# Side-chain substitutions in a minibinder against a nuclear transport factor 2 family protein

## The starting interface

The starting design is a 63-residue minibinder whose three helices lie against the β-strands of its target, a nuclear transport factor 2 family protein from a Chloroflexota bacterium. All structures and binding outcomes described here are computed, and none has been measured.

Target sequence: MGSRRSNMAEAGTKLSLDQKIQTIRDGFEAFKRGDLKAVAELFTDDAVWHGRGSTKFGGDFKGKDAVMGNMAQFAQTFQDIRLDIHDILANDKHVVALVNSSVKRDGKTYPDQQTFVFHLNDRGKTTETWVASDTEQLKKSLES

Starting binder sequence: MKLSKKEQNNAFNEFYEAIEEVLEALSDLSKKQRKALGKFLFSLYRKDPKGVIEMLKEIRESQ

A model of the two together, with the target as the first chain:
Amino acid sequence: MGSRRSNMAEAGTKLSLDQKIQTIRDGFEAFKRGDLKAVAELFTDDAVWHGRGSTKFGGDFKGKDAVMGNMAQFAQTFQDIRLDIHDILANDKHVVALVNSSVKRDGKTYPDQQTFVFHLNDRGKTTETWVASDTEQLKKSLES
Amino acid sequence: MKLSKKEQNNAFNEFYEAIEEVLEALSDLSKKQRKALGKFLFSLYRKDPKGVIEMLKEIRESQ
Repeated sequence: MGSRRSNMAEAGTKLSLDQKIQTIRDGFEAFKRGDLKAVAELFTDDAVWHGRGSTKFGGDFKGKDAVMGNMAQFAQTFQDIRLDIHDILANDKHVVALVNSSVKRDGKTYPDQQTFVFHLNDRGKTTETWVASDTEQLKKSLES
Repeated sequence: MKLSKKEQNNAFNEFYEAIEEVLEALSDLSKKQRKALGKFLFSLYRKDPKGVIEMLKEIRESQ
């Protein structure tokens, strides 16, 4: 009785928990290699990204174009972005990624422990994202 | 700002209640996974308790 766990769901059908986890893991890998076009395919056209804090990365980014613009700006602002996935958890509606991260700017490294929460629709596309991160560390990274 | 021990205990209880509601929505997590999620969120909660609680409420309401 062997169905492959890495096997992707048929087009447009409901994903298993393992497939949801793999979809989000693939998204982080695409971001790490700079493939923002691949990242964009993981979001619905009306997706919302909930950033926190007082920096330009905080607040709500509504619509895929705004979400991807925020990611592109992040990638352009920081050097040596590291995202080390500690674990990815899922249920029917949400995927949670626990990420040890760091960014570099002006020769200084800013580590963080981030929690990403993704709300997925039945096709495995992300409709909402919440990011819990060290907003004071992020603010410091932008002030120098 | 440094909280007193009583204020720290009250803040932790509020955080614990909020995360338990989210953890119930994330059902089927192992005990190890719940602890890891709790540790990650608590490390951020200590630095920004209002922001983390706000986020957890938004996630709960997105259901």

Binder helix 1 and the loop after it meet target Leu89, Asn91 and His94. Helix 2 crosses the strands, setting Phe40 against target Leu98 and pairing Lys47 with target Asp134. Helix 3 covers target Val117, Trp130 and Ala132.

Each candidate carries one or more binder substitutions. It is built from and compared with the reference, the best design so far, which is initially the starting design.

## Helices 2 and 3 on the target strands

The first candidate carries E58Q, which replaces a helix 3 glutamate that forms a salt bridge with target Arg52. The substitution is predicted to be neutral and is not kept. Gln58 rests against target Trp130 and hydrogen-bonds to it, which may compensate for the lost charge pair.

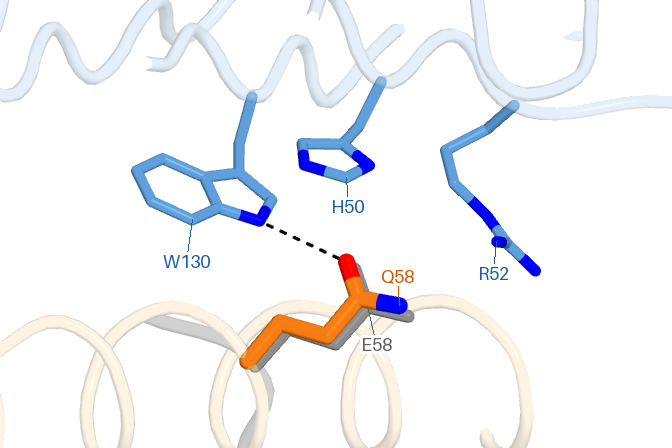
E58Q with target His50, Arg52 and Trp130; close-ups show the old side chain in gray, the new one in orange and target residues in blue. The close-ups each come from a single predicted structure, whose polar contacts are dashed; the description keeps to bonds found in a majority of the models.

F40M replaces the helix 2 ring that contacts target His86, Leu98, Val99 and Gln113. This candidate is predicted to bind worse, and the reference stands. It cannot be placed reliably on the target, so its contacts are unknown. Methionine may suit this partly polar patch poorly because it offers neither a broad ring nor good hydrogen-bonding groups.

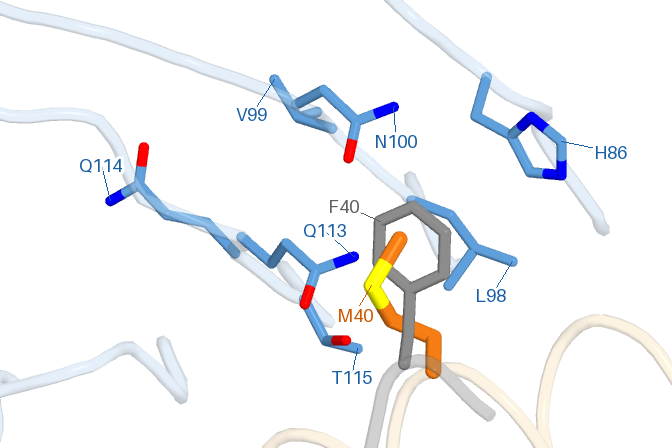
F40M with target residues including His86, Leu98, Val99 and Gln113.

In helix 3, I59G removes the side chain that lies against target Val117 and Trp130. The change is expected to hurt, so Ile59 stays. No dependable bound structure emerges, but glycine plausibly leaves this hydrophobic surface uncovered and makes the helix less stable.

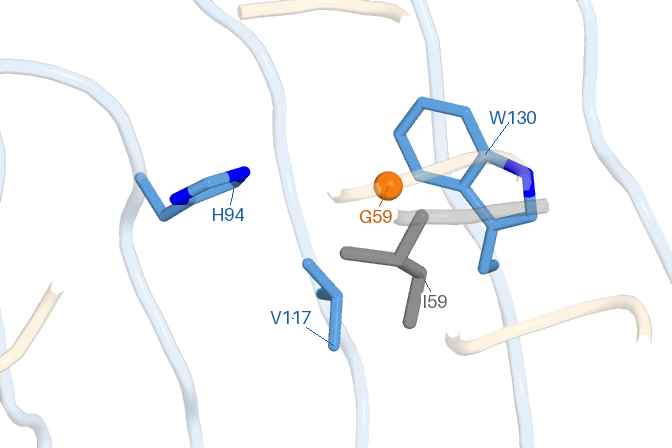
I59G with target His94, Val117 and Trp130.

The next candidate combines F40Q, S43N, M55F and I59V. In helix 2, Phe40 covers the patch around target Leu98 and Ser43 hydrogen-bonds to target Gln113. In helix 3, Met55 touches target Trp130 and Ala132, and Ile59 touches target Val117 and Trp130. The set is predicted to leave binding about the same and is not adopted. Its placement is uncertain, and the result cannot distinguish individually neutral substitutions from gains and losses that cancel.

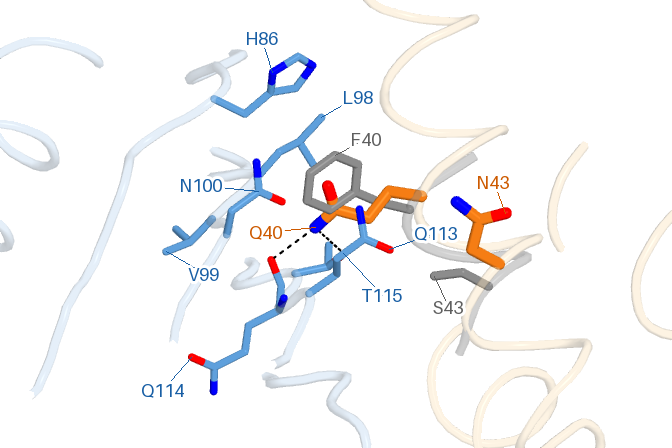
F40Q and S43N with target residues including His86, Leu98, Gln113 and Thr115.

M55F alone exchanges the methionine on target Trp130 and Ala132 for an aromatic residue. It is predicted to improve binding greatly, and the candidate becomes the reference. Phe55 keeps both partners and also reaches target Arg52, Thr115, Val117 and Val131. The broad, rigid ring probably fills this largely nonpolar site more completely than methionine. This suggests that the other substitutions in the preceding set, taken together, offset its benefit.

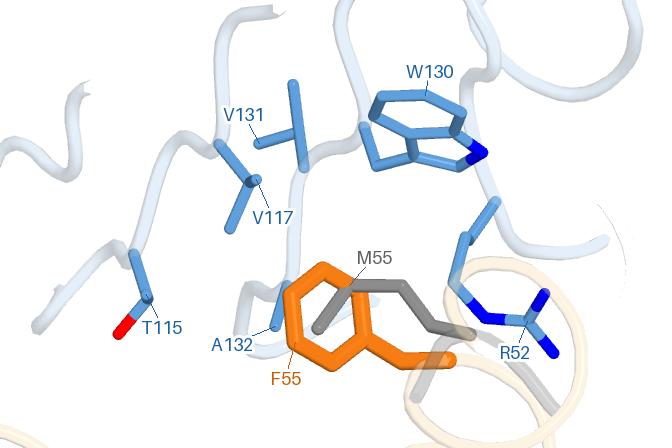
M55F with target Arg52, Thr115, Val117, Trp130, Val131 and Ala132.

F40M, D48I, E54L and E58P are then introduced together. Phe40 sits on the target Leu98 patch, the loop residue Asp48 grazes target Thr135, and Glu54 and Glu58 in helix 3 both form salt bridges with target Arg52, with Glu58 also touching target Trp130. The candidate is predicted to bind far worse and is discarded. With no reliable bound structure, the cause is open. F40M is already predicted to be unfavorable in the starting design, both acidic partners of Arg52 are gone, and proline may distort helix 3.

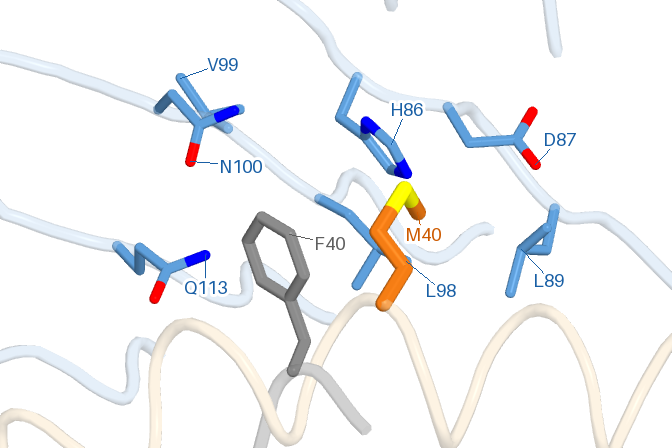
F40M, with the candidate superimposed on the earlier design's pose, near target His86, Leu98, Val99 and Gln113.

## Around target Leu89, His86 and His94

L26F enlarges a helix 1 residue that contacts target His94. The substitution is predicted to be beneficial and is carried forward. Phe26 spreads over target Leu89, Ala90, Asn91 and Val96, although binder Ser43 loses its hydrogen bond to target Gln113. Better coverage of the nonpolar Leu89 and Val96 side chains probably outweighs that loss.

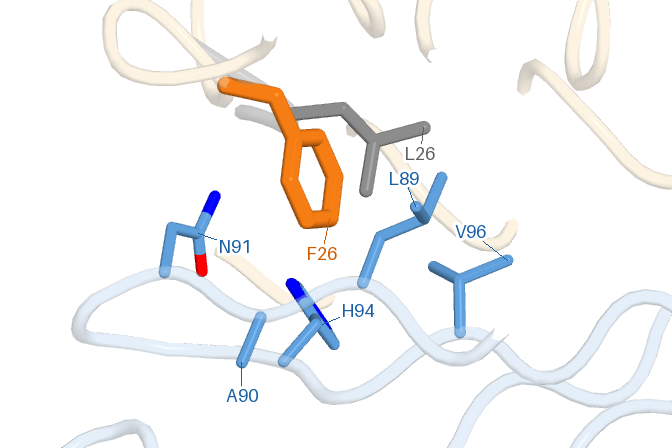
L26F, with the earlier binder superimposed on the candidate's pose, near target Leu89, Ala90, Asn91, His94 and Val96.

In the loop after helix 1, L29S puts a small polar residue in place of a leucine that touches target Leu89. This candidate is predicted to bind better and takes over as the reference. Ser29 still touches Leu89, while binder Gln33 gains contact with target Asp87 and a hydrogen bond to the backbone of target Ile88. Elsewhere, Phe40 loses contact with target Asn100, and target Arg52 loses its contact with Phe55 and its salt bridge with Glu58. The smaller side chain may let the start of helix 2 settle closer to the strand.

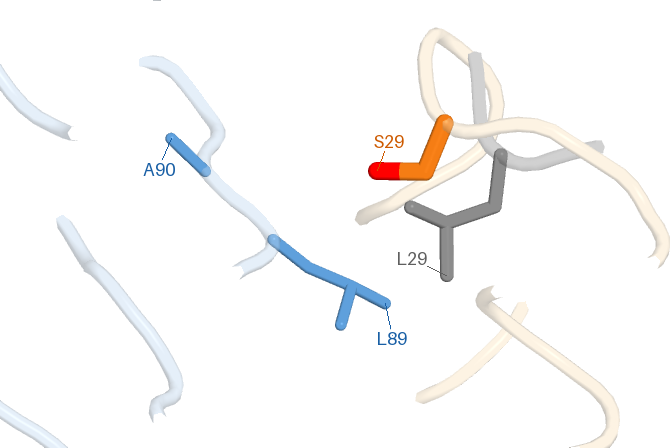
L29S with target Leu89 and Ala90.

Another candidate combines Q33A, F40Q, S62D and Q63L. Gln33 hydrogen-bonds to target Asp87 and the Ile88 backbone and touches Leu89, while Phe40 occupies the target Leu98 patch. Near the binder's C-terminus, Ser62 hydrogen-bonds to target His94 and rests on Trp130, and Gln63 lies against the same histidine. The combination is expected to help, and all four substitutions enter the reference.

Gln40 hydrogen-bonds to target His86, Thr115 and the Gln114 backbone while staying against Leu98 and Gln113. Asp62 keeps the serine's partners and adds a hydrogen bond to target His119, despite the nearby negative charge of target Glu128. Ala33 retains only target Leu89, and Leu63 merely brushes target Asn91 and His94. Binder Ser29 gains a hydrogen bond to the target Ala90 backbone, and binder Arg34 and Ala36 reach target Leu89 and Asp87, respectively. The new hydrogen bonds are a plausible source of the gain, but no single substitution can be credited.

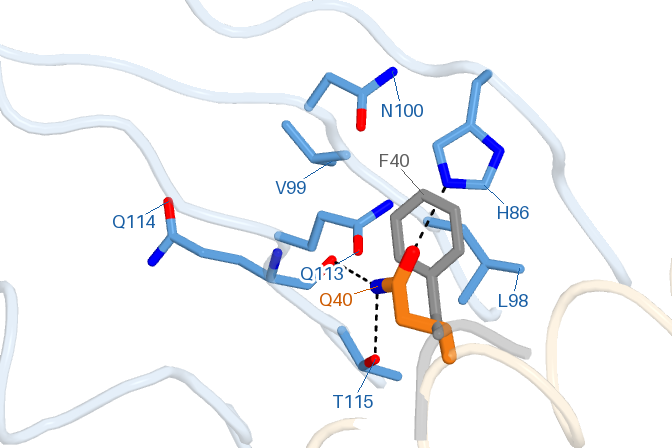
F40Q with target residues including His86, Leu98, Gln113, Gln114 and Thr115.

## Helix 3 beside target Trp130 and Arg52

S27P, S29L, E54K and F55M alter both the first loop and helix 3. Ser27 has no stable target contact, and Ser29 meets target Leu89 and the Ala90 backbone. Glu54 only grazes target Arg52 in this reference, while Phe55 fills the site around target Val117 and Trp130. Together the substitutions are predicted to be strongly deleterious, and none is kept.

Met55 reaches only target Trp130 and Ala132, and Lys54 brings a positive charge close to target Arg52. Leu29 touches target Leu89 but lacks the backbone hydrogen bond, and Pro27 remains off the interface. Binder Ala33, Arg34 and Ala36 lose their target contacts, whereas Lys47, Glu58 and Asp62 add interactions with target Asp134, Trp130 and His119, respectively. Given the earlier result for M55F alone, losing the ring probably contributes, though the other changes may as well.

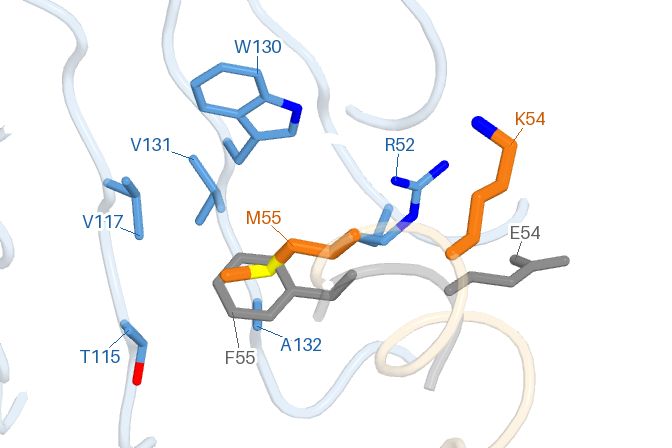
F55M and E54K with target Arg52, Thr115, Val117, Trp130, Val131 and Ala132.

I59V shortens the side chain on target Val117 and Trp130 by one carbon. Predicted binding is essentially unchanged, and the reference keeps isoleucine. Val59 holds both contacts, and binder Asp62 now also rests against target His119. Alongside the glycine result, this suggests that position 59 needs a nonpolar side chain but allows some variation in size.

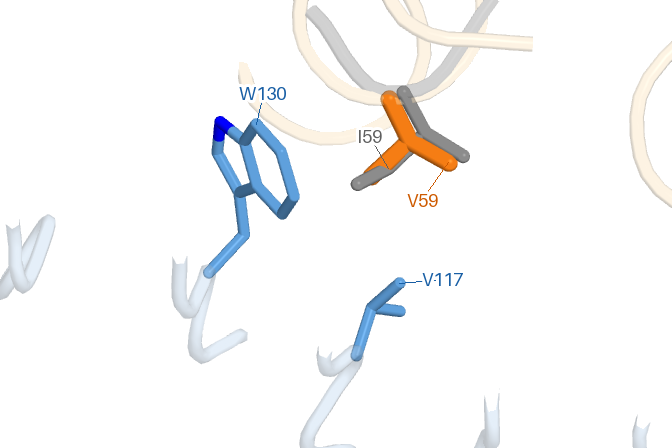
I59V with target Val117 and Trp130.

The next set is A25V, F55L, E58K and D62K. The backbone of Ala25 in helix 1 hydrogen-bonds to target Asn91, and Phe55 occupies its site beside target Trp130. Glu58 and Asp62 also touch that tryptophan, with Glu58 paired to target Arg52 and Asp62 hydrogen-bonded to target His94 and His119. The set is predicted to impair binding severely and is dropped.

Val25 preserves the backbone bond, but Leu55 touches only target Val117 and Ala132. Lys58 stays on Trp130 without the salt bridge, and Lys62 gives up the histidine hydrogen bonds for glancing contact with target Lys93 and His94. Binder Gln40, Leu44 and Ile59 lose contact with target Gln113, Asp134 and Trp130, respectively. A new salt bridge from binder Asp48 to Arg52 and added contact between binder Lys47 and Asp134 apparently do not compensate. Poorer coverage of Trp130 and the charge reversals are both likely causes, and they cannot be separated here.

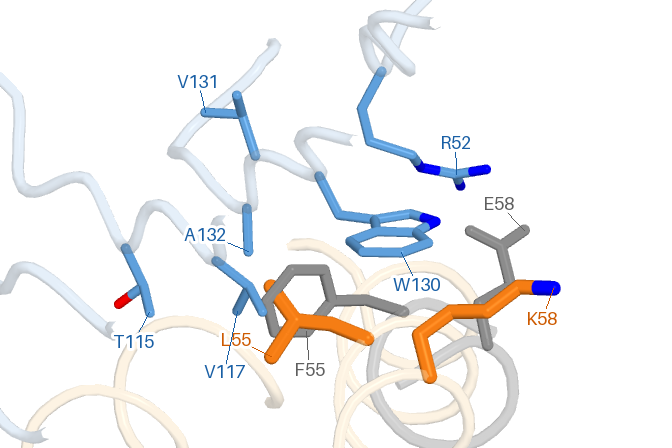
F55L and E58K with target residues including Arg52, Val117, Trp130 and Ala132.

K57R changes a helix 3 lysine that has no persistent contact with the target. It is expected neither to help nor to hurt, and is not retained. Arg57 also finds no steady partner, as is reasonable for a charge-conserving change outside the interface.

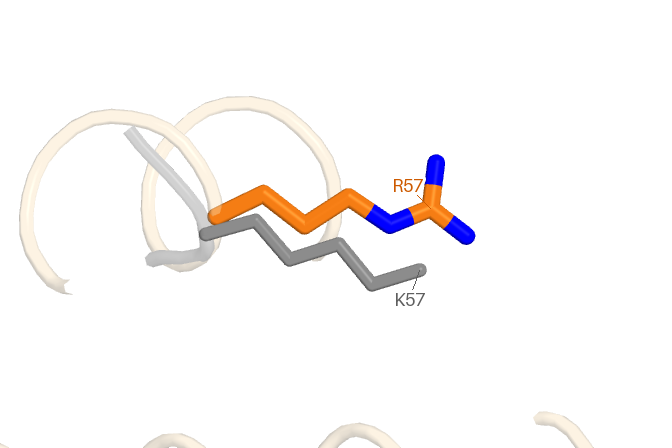
K57R, with no target residue near enough to be drawn.

E54Q removes the charge from the glutamate that lightly touches target Arg52. The prediction is neutral, leaving the reference as it is. Gln54 makes the same marginal contact, while binder Asp62 settles against target His119 and the Leu63 backbone hydrogen-bonds to target Lys93. The negative charge at position 54 appears to contribute little in this design.

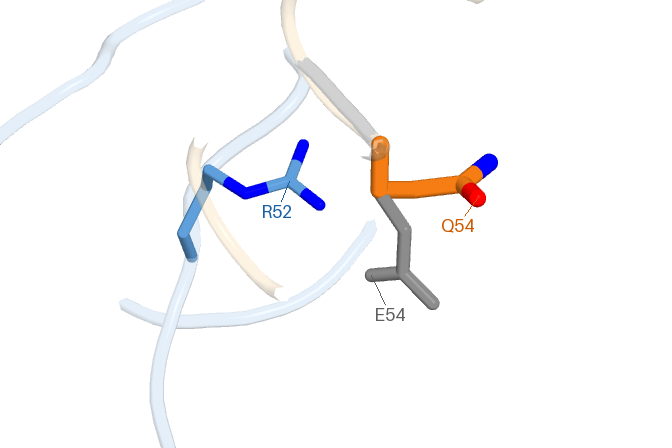
E54Q with target Arg52.

## Helices 1 and 2 and their connecting loop

F26Y adds a hydroxyl to the ring that now contacts target Leu89, Ala90, Asn91, His94 and Val96. The candidate is predicted to bind about as well as the reference and does not replace it. Tyr26 gains a hydrogen bond to His94 but no longer touches Ala90. Binder Asp62 and Leu63 add interactions with target His94 and Lys93, respectively, while binder Leu41 loses contact with target Thr115. These changes may balance, with either ring covering the site adequately.

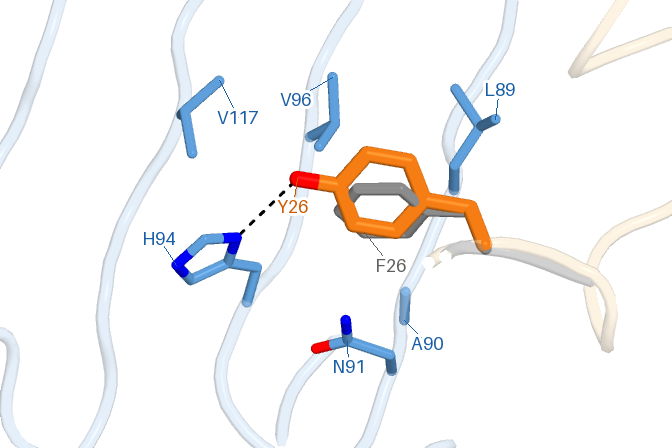
F26Y with target Leu89, Ala90, Asn91, His94, Val96 and Val117.

In the loop, D28G removes an aspartate that only skims target Leu17. The substitution is predicted to be neutral and is not carried forward. Gly28 makes no lasting contact, which suggests that the original one matters little.

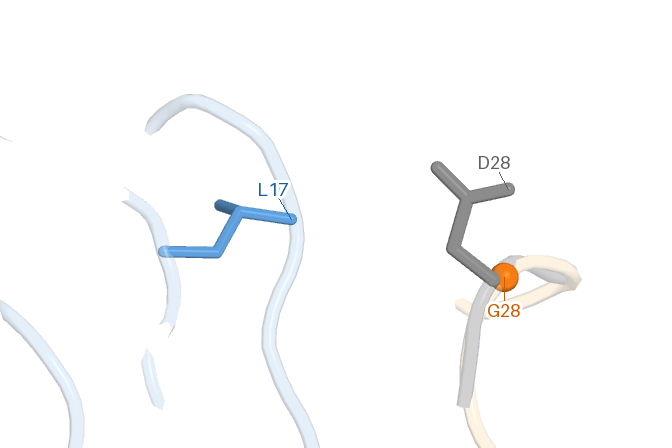
D28G with target Leu17.

L37Q places a polar amide in helix 2, where leucine lies against target Leu89 and Leu98. It is expected to hurt binding greatly, and Leu37 is retained. Gln37 still touches Leu98 but loses Leu89. The likely cost is the burial of an amide against nonpolar side chains with no hydrogen-bond partner on the target. Glutamine at nearby position 40, by contrast, has such partners.

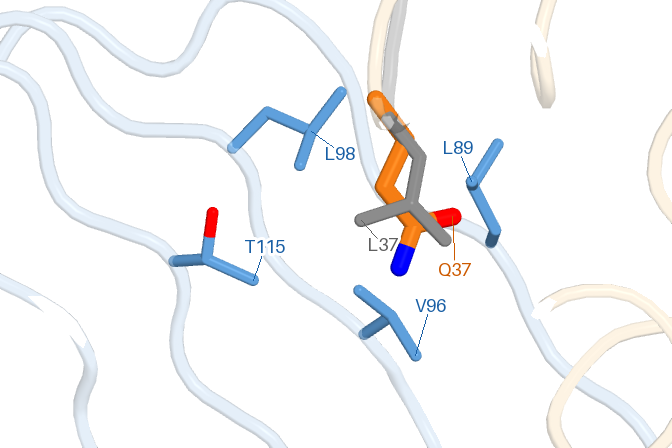
L37Q with target Leu89, Val96, Leu98 and Thr115.

## The interface as a whole

The best design carries L26F, L29S, Q33A, F40Q, M55F, S62D and Q63L. It is predicted to bind far better than the starting design, and its interface is modelled with confidence.

Best binder sequence: MKLSKKEQNNAFNEFYEAIEEVLEAFSDSSKKARKALGKQLFSLYRKDPKGVIEFLKEIREDL

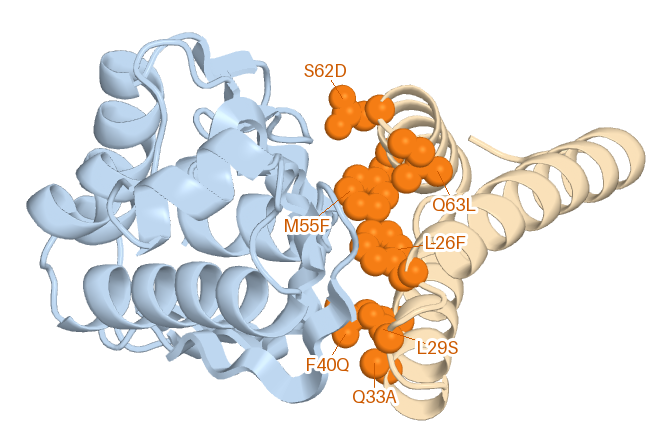
The whole final complex, with the target in pale blue, the binder in pale orange and side chains that differ from the start as orange spheres.

The predictions favor a binder that covers two hydrophobic areas on the target strands. Around target Val117, Trp130 and Ala132, they favor phenylalanine at binder position 55, the largest gain from a single substitution, supported by isoleucine or valine at 59. Around target Leu89, Val96 and Leu98, they favor phenylalanine or tyrosine at binder position 26, leucine at 37, and a small serine over leucine at 29.

Polar residues fit where the target offers partners. Binder Gln40 hydrogen-bonds to target His86, Thr115 and the Gln114 backbone, and binder Asp62 to target His94 and His119, although their predicted benefit is seen only together with Ala33 and Leu63. Binder Lys32, Lys47 and Glu58 form salt bridges with target Asp87, Asp134 and Arg52, respectively, but none is shown to be essential. Positions 28, 54, 57 and 58 each tolerate the single substitution tried there.

The predictions disfavor glutamine at binder position 37, glycine at 59 and methionine at 40. They also disfavor combinations that remove the ring at 55 while turning helix 3 acids into lysines, and proline within that helix is suspect, though it is not tested alone.